The starting design is an antibody Fv, with a heavy chain (HC) and a light chain (LC), set against an HPr family phosphocarrier protein from Eubacteriales.

Target: MIEIQVKINSTEEALRIVKEADKLDNDVDFMNGRVMVDAKSVIGVLSSDFSKPCKIVLLAERSDPGVETFIQTIQDNILKMEDTKR

Starting design: VH: EVQLVESGGGLVQPGGSLRLSCAASGFNLSYHAMHWVRQAPGKGLEWVAATPPLYGSTTYADSVKGRFTISADTSKNTAYLQMNSLRAEDTAVYYCARGRGQRSGAVSYWGQGTLVTVSS VL: DIQMTQSPSSLSASVGDRVTITCRASQSISNYLAWYQQKPGKAPKLLIYSASSLRSGVPSRFSGSRSGTDFTLTISSLQPEDFATYYCQQSYRGYTFGQGTKVEIK

All structures here are predicted, and every verdict on binding is computed from them, not measured. Numbering runs sequentially along each chain, and residues without HC or LC belong to the target.

The design sits on two patches. At one, CDR-H1 and CDR-H2 meet Met1, the Leu59 to Glu61 loop and the terminal Arg86. At the other, CDR-H3 meets the acidic stretch from Asp22 to Asp27, where HC Arg98 and HC Arg100 form salt bridges with Asp25 and LC Tyr49 rests on Asp22.

Problem: Do HC G101K and HC R103Y push predicted affinity up or down?

Solution: Down, sharply. In CDR-H3, HC Gly101 grazes Asp27 and HC Arg103 packs against Asp38. The mutant has no reliable pose. Crowding at the glycine or lost charge beside the aspartate could be responsible.

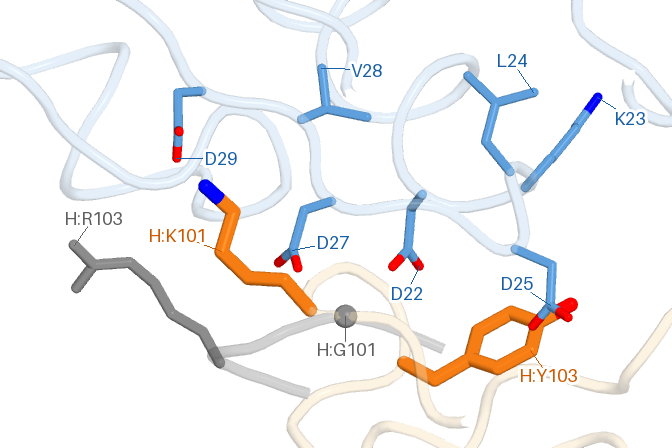
HC G101K and R103Y overlaid on the earlier pose near Asp25, Asp27 and Asp29, with old side chains gray, new ones orange and target residues blue. In every panel, a dashed line is a polar contact in that particular model; only those that persist from model to model count as bonds in the text.

Problem: How do HC Y31D, HC L54N and LC S53L affect the modelled bound state?

Solution: They destabilise it greatly. HC Tyr31 hydrogen-bonds to the Met1 and Arg86 backbones and shares Leu59 with HC Leu54, while LC Ser53 only brushes Asp22. No dependable pose emerges, perhaps because small polar residues cover Leu59 poorly.

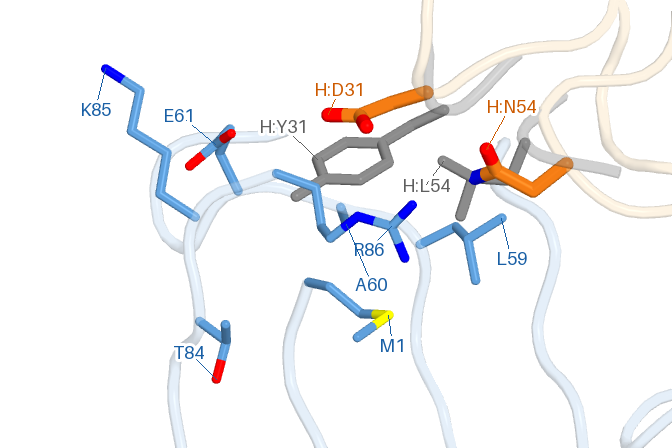
HC Y31D and L54N overlaid on the earlier pose beside Met1, Leu59 and Glu61.

Problem: What does HC A106S do to the predicted strength of the complex?

Solution: Nothing notable. Neither alanine nor serine makes lasting target contact from this CDR-H3 position. The starting design remains the running best.

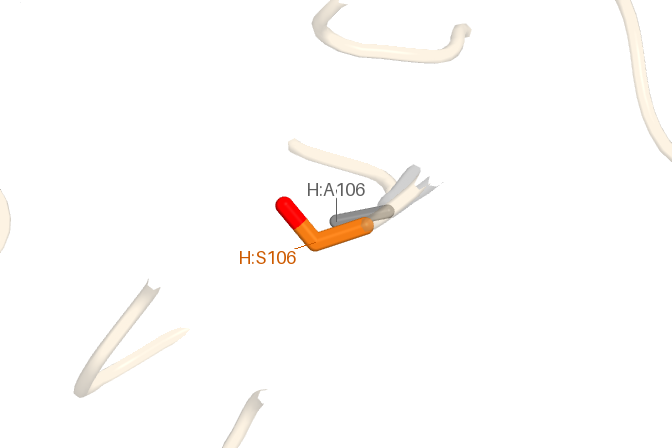
HC A106S, with no target residue near enough to draw.

Problem: Is the mutant with HC Y31V, H32Q and L54Q predicted to be better, worse or tied?

Solution: Far worse. HC Tyr31 and HC Leu54 pack on Leu59, and HC His32 on Asn26. With all three replaced, the placement is uncertain. Lost packing is plausible, but no single change can be blamed.

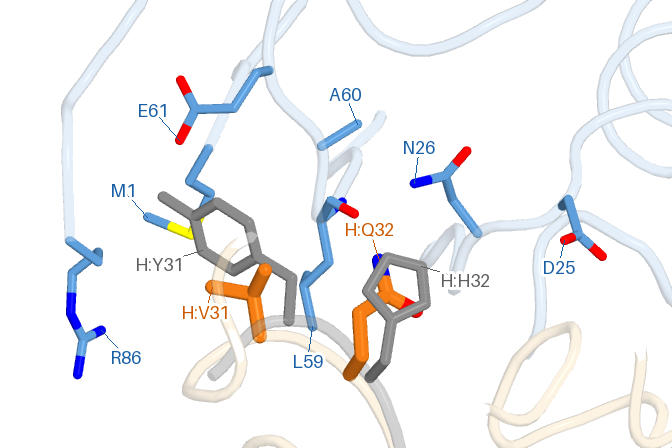
HC Y31V and H32Q overlaid on the earlier pose near Met1, Asn26 and Leu59.

Problem: Which way do HC Y31F and HC G101Y move predicted affinity?

Solution: Steeply down. Phenylalanine keeps the ring of HC Tyr31 but lacks its hydrogen-bonding hydroxyl, while the other change adds bulk beside Asp27. Either could explain why no convincing pose appears.

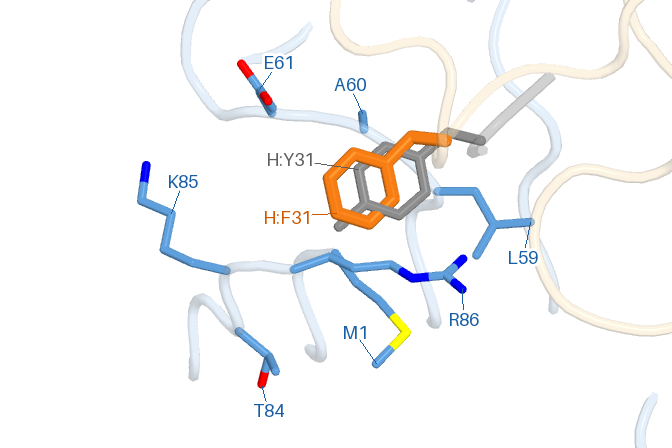
HC Y31F beside Met1, Leu59 and Arg86.

Problem: How would you characterise the modelled bound state after HC R98E, G99K and R103N?

Solution: Strongly destabilised, with no settled pose. Glutamate replaces the HC Arg98 salt bridge partner of Asp25 with a like charge, and the arginine against Asp38 also goes. HC Gly99 has no steady contact to lose. The acidic surface probably disfavours this charge reversal.

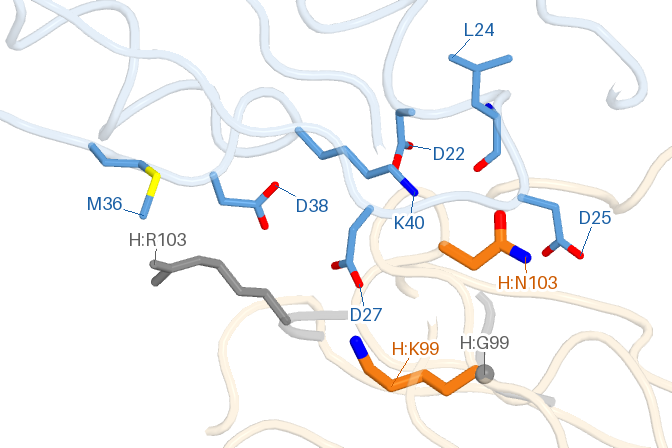
HC R103N and G99K overlaid on the earlier pose near Asp25, Asp27 and Asp38.

Problem: What do HC G101T, HC R103N and LC S53V do to the complex's predicted strength?

Solution: They weaken it greatly, leaving the pose unresolved. Branched side chains replace small residues skimming Asp27 and Asp22, and HC Arg103 no longer covers Asp38. These effects cannot be separated.

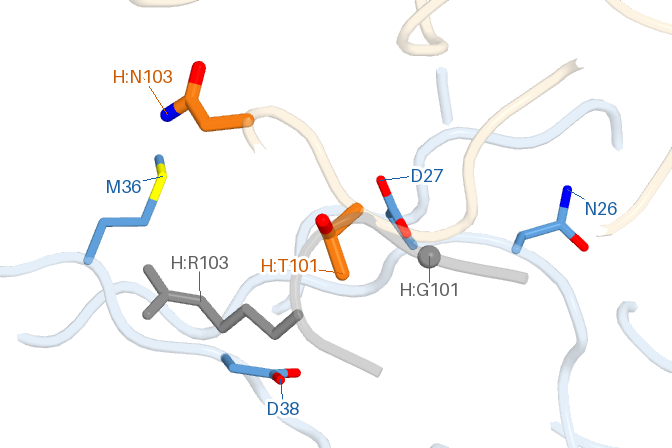
HC G101T and R103N near Asn26, Asp27 and Asp38.

Problem: Tag the prediction for HC Y31E, Q102G and R103V: better, worse or tie.

Solution: Worse, by a wide margin, and without a trustworthy pose. An acid replaces the ring packed against Glu61, and valine removes a positive charge near Asp38. HC Gln102 bonds to Asp27 through its backbone, which glycine might make too flexible.

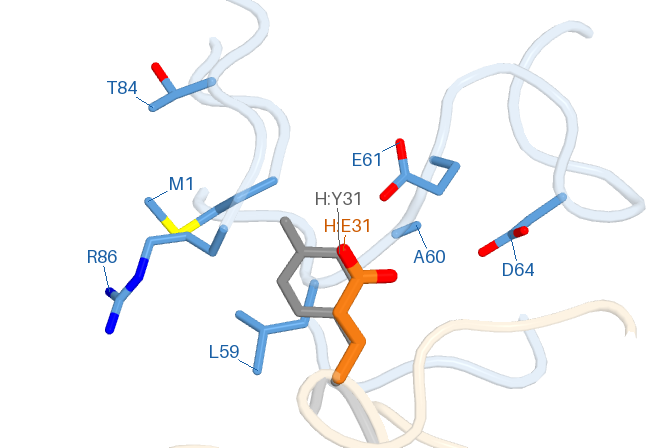
HC Y31E overlaid on the earlier pose near Met1, Glu61 and Arg86.

Problem: Does HC R100L raise or lower predicted affinity?

Solution: It lowers it, and the pose becomes uncertain. HC Arg100 pairs with Asp25 and hydrogen-bonds to the backbones of Asp22 and Leu24, where a helix gives way to a loop. Leucine's side chain can do neither, which apparently outweighs any relief from repulsion by nearby Lys40.

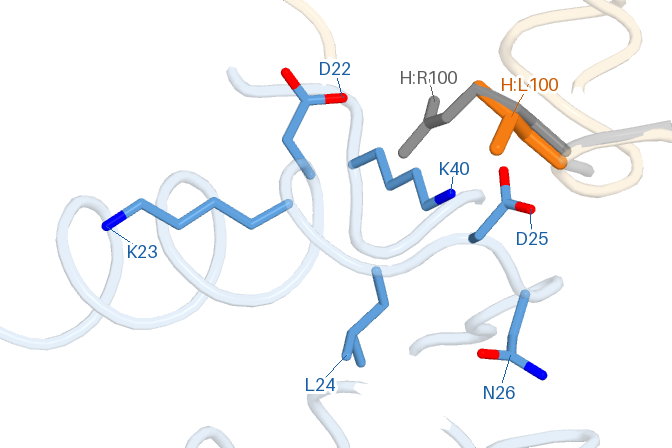
HC R100L overlaid on the earlier pose near Asp22, Asp25 and Lys40.

Problem: What is the impact of HC Y31N and HC R103Y on the modelled bound state?

Solution: It is heavily destabilised. The residues packing on Met1 and Leu59 at one patch and Asp38 at the other are both replaced. Disturbing both patches may be why no firm pose is found.

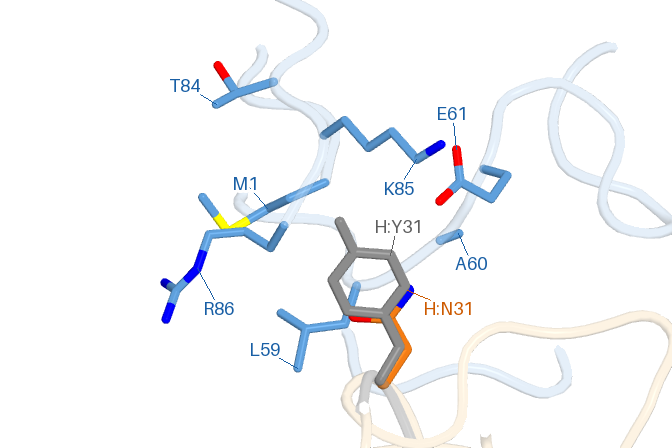
HC Y31N overlaid on the earlier pose beside Met1, Leu59 and Arg86.

Problem: What does HC N28Y do to the predicted strength of the complex?

Solution: It strengthens it greatly. In CDR-H1, asparagine's hydrogen bonds to Glu61 and the Arg86 backbone give way to a ring packed on Glu61. Broad packing may be worth more here than polar bonds that compete with water. Elsewhere, HC Arg103 gains a hydrogen bond to the Val28 backbone, and LC Tyr49 one to Asp22. At Asp25, HC Arg98 loses its salt bridge and HC Ser108 trades a hydrogen bond for packing. This mutant becomes the running best.

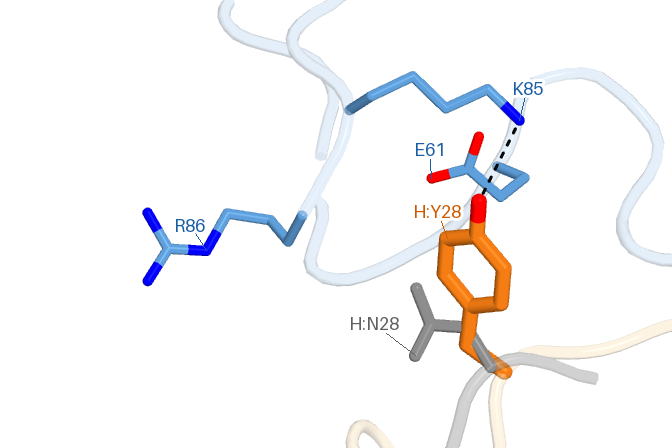
HC N28Y beside Glu61, Lys85 and Arg86.

Problem: Is HC G101S predicted to be better, worse or tied?

Solution: Far worse. Where glycine lightly touches Asp25 to Asp27, serine packs on Asn26 and Asp27 and hydrogen-bonds to the latter. HC Arg100 also gains a backbone bond to Asn26. However, HC His32 and HC Ser108 lose their packing, and LC Tyr49 its new hydrogen bond. Even a small side chain seems to shift the fit.

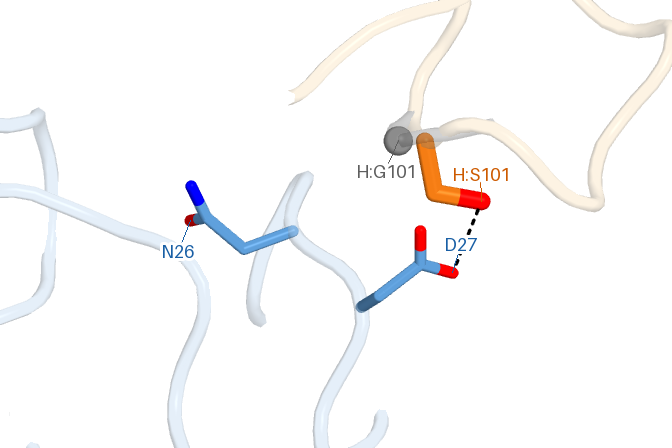
HC G101S beside Asn26 and Asp27.

Problem: Do HC Y31W and HC G101Y send predicted affinity up or down?

Solution: Far down, with no credible pose. Tryptophan enlarges the ring lying on Met1, Leu59 and Ala60 and drops the hydroxyl. The serine result suggests that replacing HC Gly101 could suffice, so tryptophan's own effect is unknown.

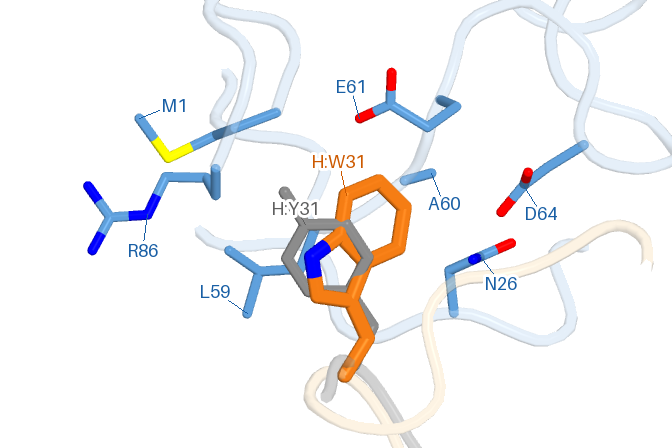
HC Y31W overlaid on the earlier pose near Met1, Leu59 and Ala60.

Problem: How does the modelled bound state respond to HC A106S with LC Y32L?

Solution: It is stabilised, and both changes join the running best. Neither position holds a steady target contact before or after, so contacts offer no explanation. HC A106S alone tied earlier, which hints at the CDR-L1 leucine, but that was in a different background.

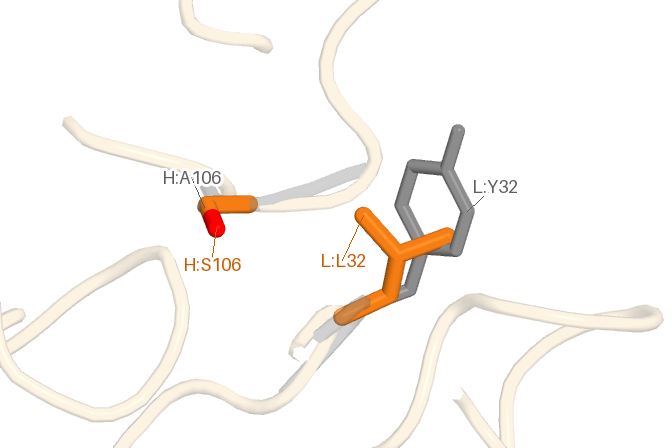
HC A106S and LC Y32L, with no target residue in drawing range.

Problem: What do HC S30G, HC P52F and LC Y95P do to the complex's predicted strength?

Solution: They strengthen it, and all three are carried forward. These CDR-H1, CDR-H2 and CDR-L3 positions stay out of regular target contact, and HC Arg103 even loses a salt bridge to Asp27. Moving glycine and proline may reshape the loops, but the contacts do not account for the gain.

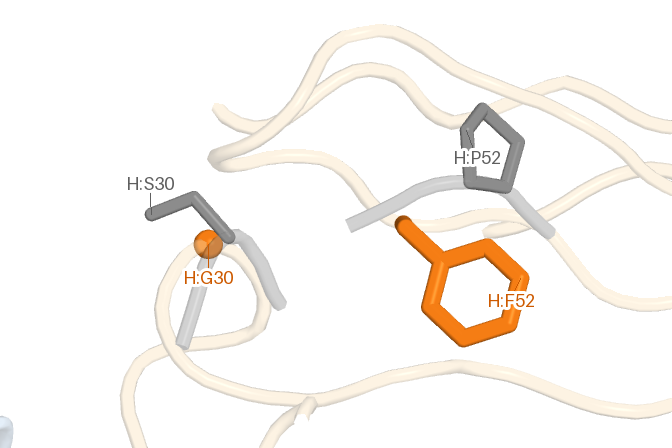
HC S30G and P52F, with no target residue close enough to show.

Problem: Tag the prediction for HC Y31L: better, worse or tie.

Solution: Worse, and greatly so. Leucine still packs on Leu59 and Ala60 but loses both the packing and the backbone hydrogen bond at Met1. HC Tyr28 also comes off Glu61. Hydrophobicity alone seems insufficient without tyrosine's reach and hydroxyl.

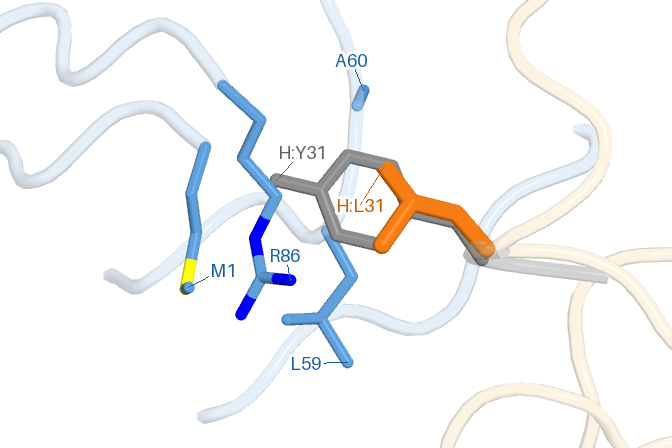
HC Y31L beside Met1, Leu59 and Ala60.

Problem: Does HC F27W push predicted affinity up or down?

Solution: Neither, it seems. Both rings merely skim Glu61 and Asp64 from CDR-H1, and HC Arg98 loses its hydrogen bond to the Asp25 backbone. The running best keeps phenylalanine.

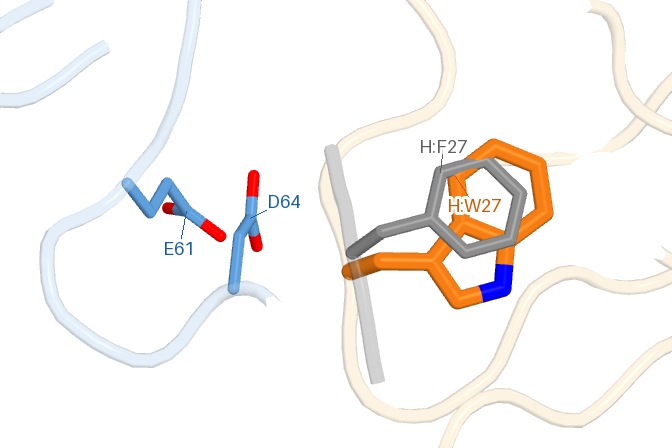
HC F27W near Glu61 and Asp64.

The best design overall carries HC N28Y, S30G, P52F and A106S with LC Y32L and Y95P. It is predicted to bind far better than the start, with a confidently modelled interface.

Final design: VH: EVQLVESGGGLVQPGGSLRLSCAASGFYLGYHAMHWVRQAPGKGLEWVAATFPLYGSTTYADSVKGRFTISADTSKNTAYLQMNSLRAEDTAVYYCARGRGQRSGSVSYWGQGTLVTVSS VL: DIQMTQSPSSLSASVGDRVTITCRASQSISNLLAWYQQKPGKAPKLLIYSASSLRSGVPSRFSGSRSGTDFTLTISSLQPEDFATYYCQQSYRGPTFGQGTKVEIK

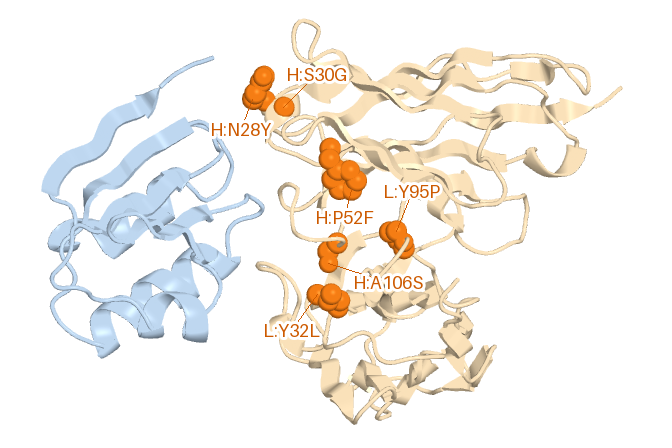
The final complex, with the target pale blue, the binder pale orange and side chains that differ from the start as orange spheres.

At the first patch, the predictions favour two tyrosines: HC Tyr28 against Glu61 and Arg86, and HC Tyr31 across Met1, Leu59 and Ala60, bonded to the Met1 backbone.

At the acidic patch, they favour positive charge and hydrogen-bond donors. HC Arg100 and LC Arg55 pair with Asp25, HC Arg98 bonds to its backbone, and LC Tyr49 holds Asp22. HC Arg103 pairs with Asp29 and Asp38, although it is never changed alone. Glycine suits HC position 101, where the binder's backbone bonds to that of Asp25.

The predictions disfavour a side chain at HC position 101, leucine in place of HC Tyr31 or HC Arg100, and combinations that strip arginines from CDR-H3. Loop positions outside the interface are worth exploring, while a new contact is no guarantee of a gain if neighbouring ones are lost.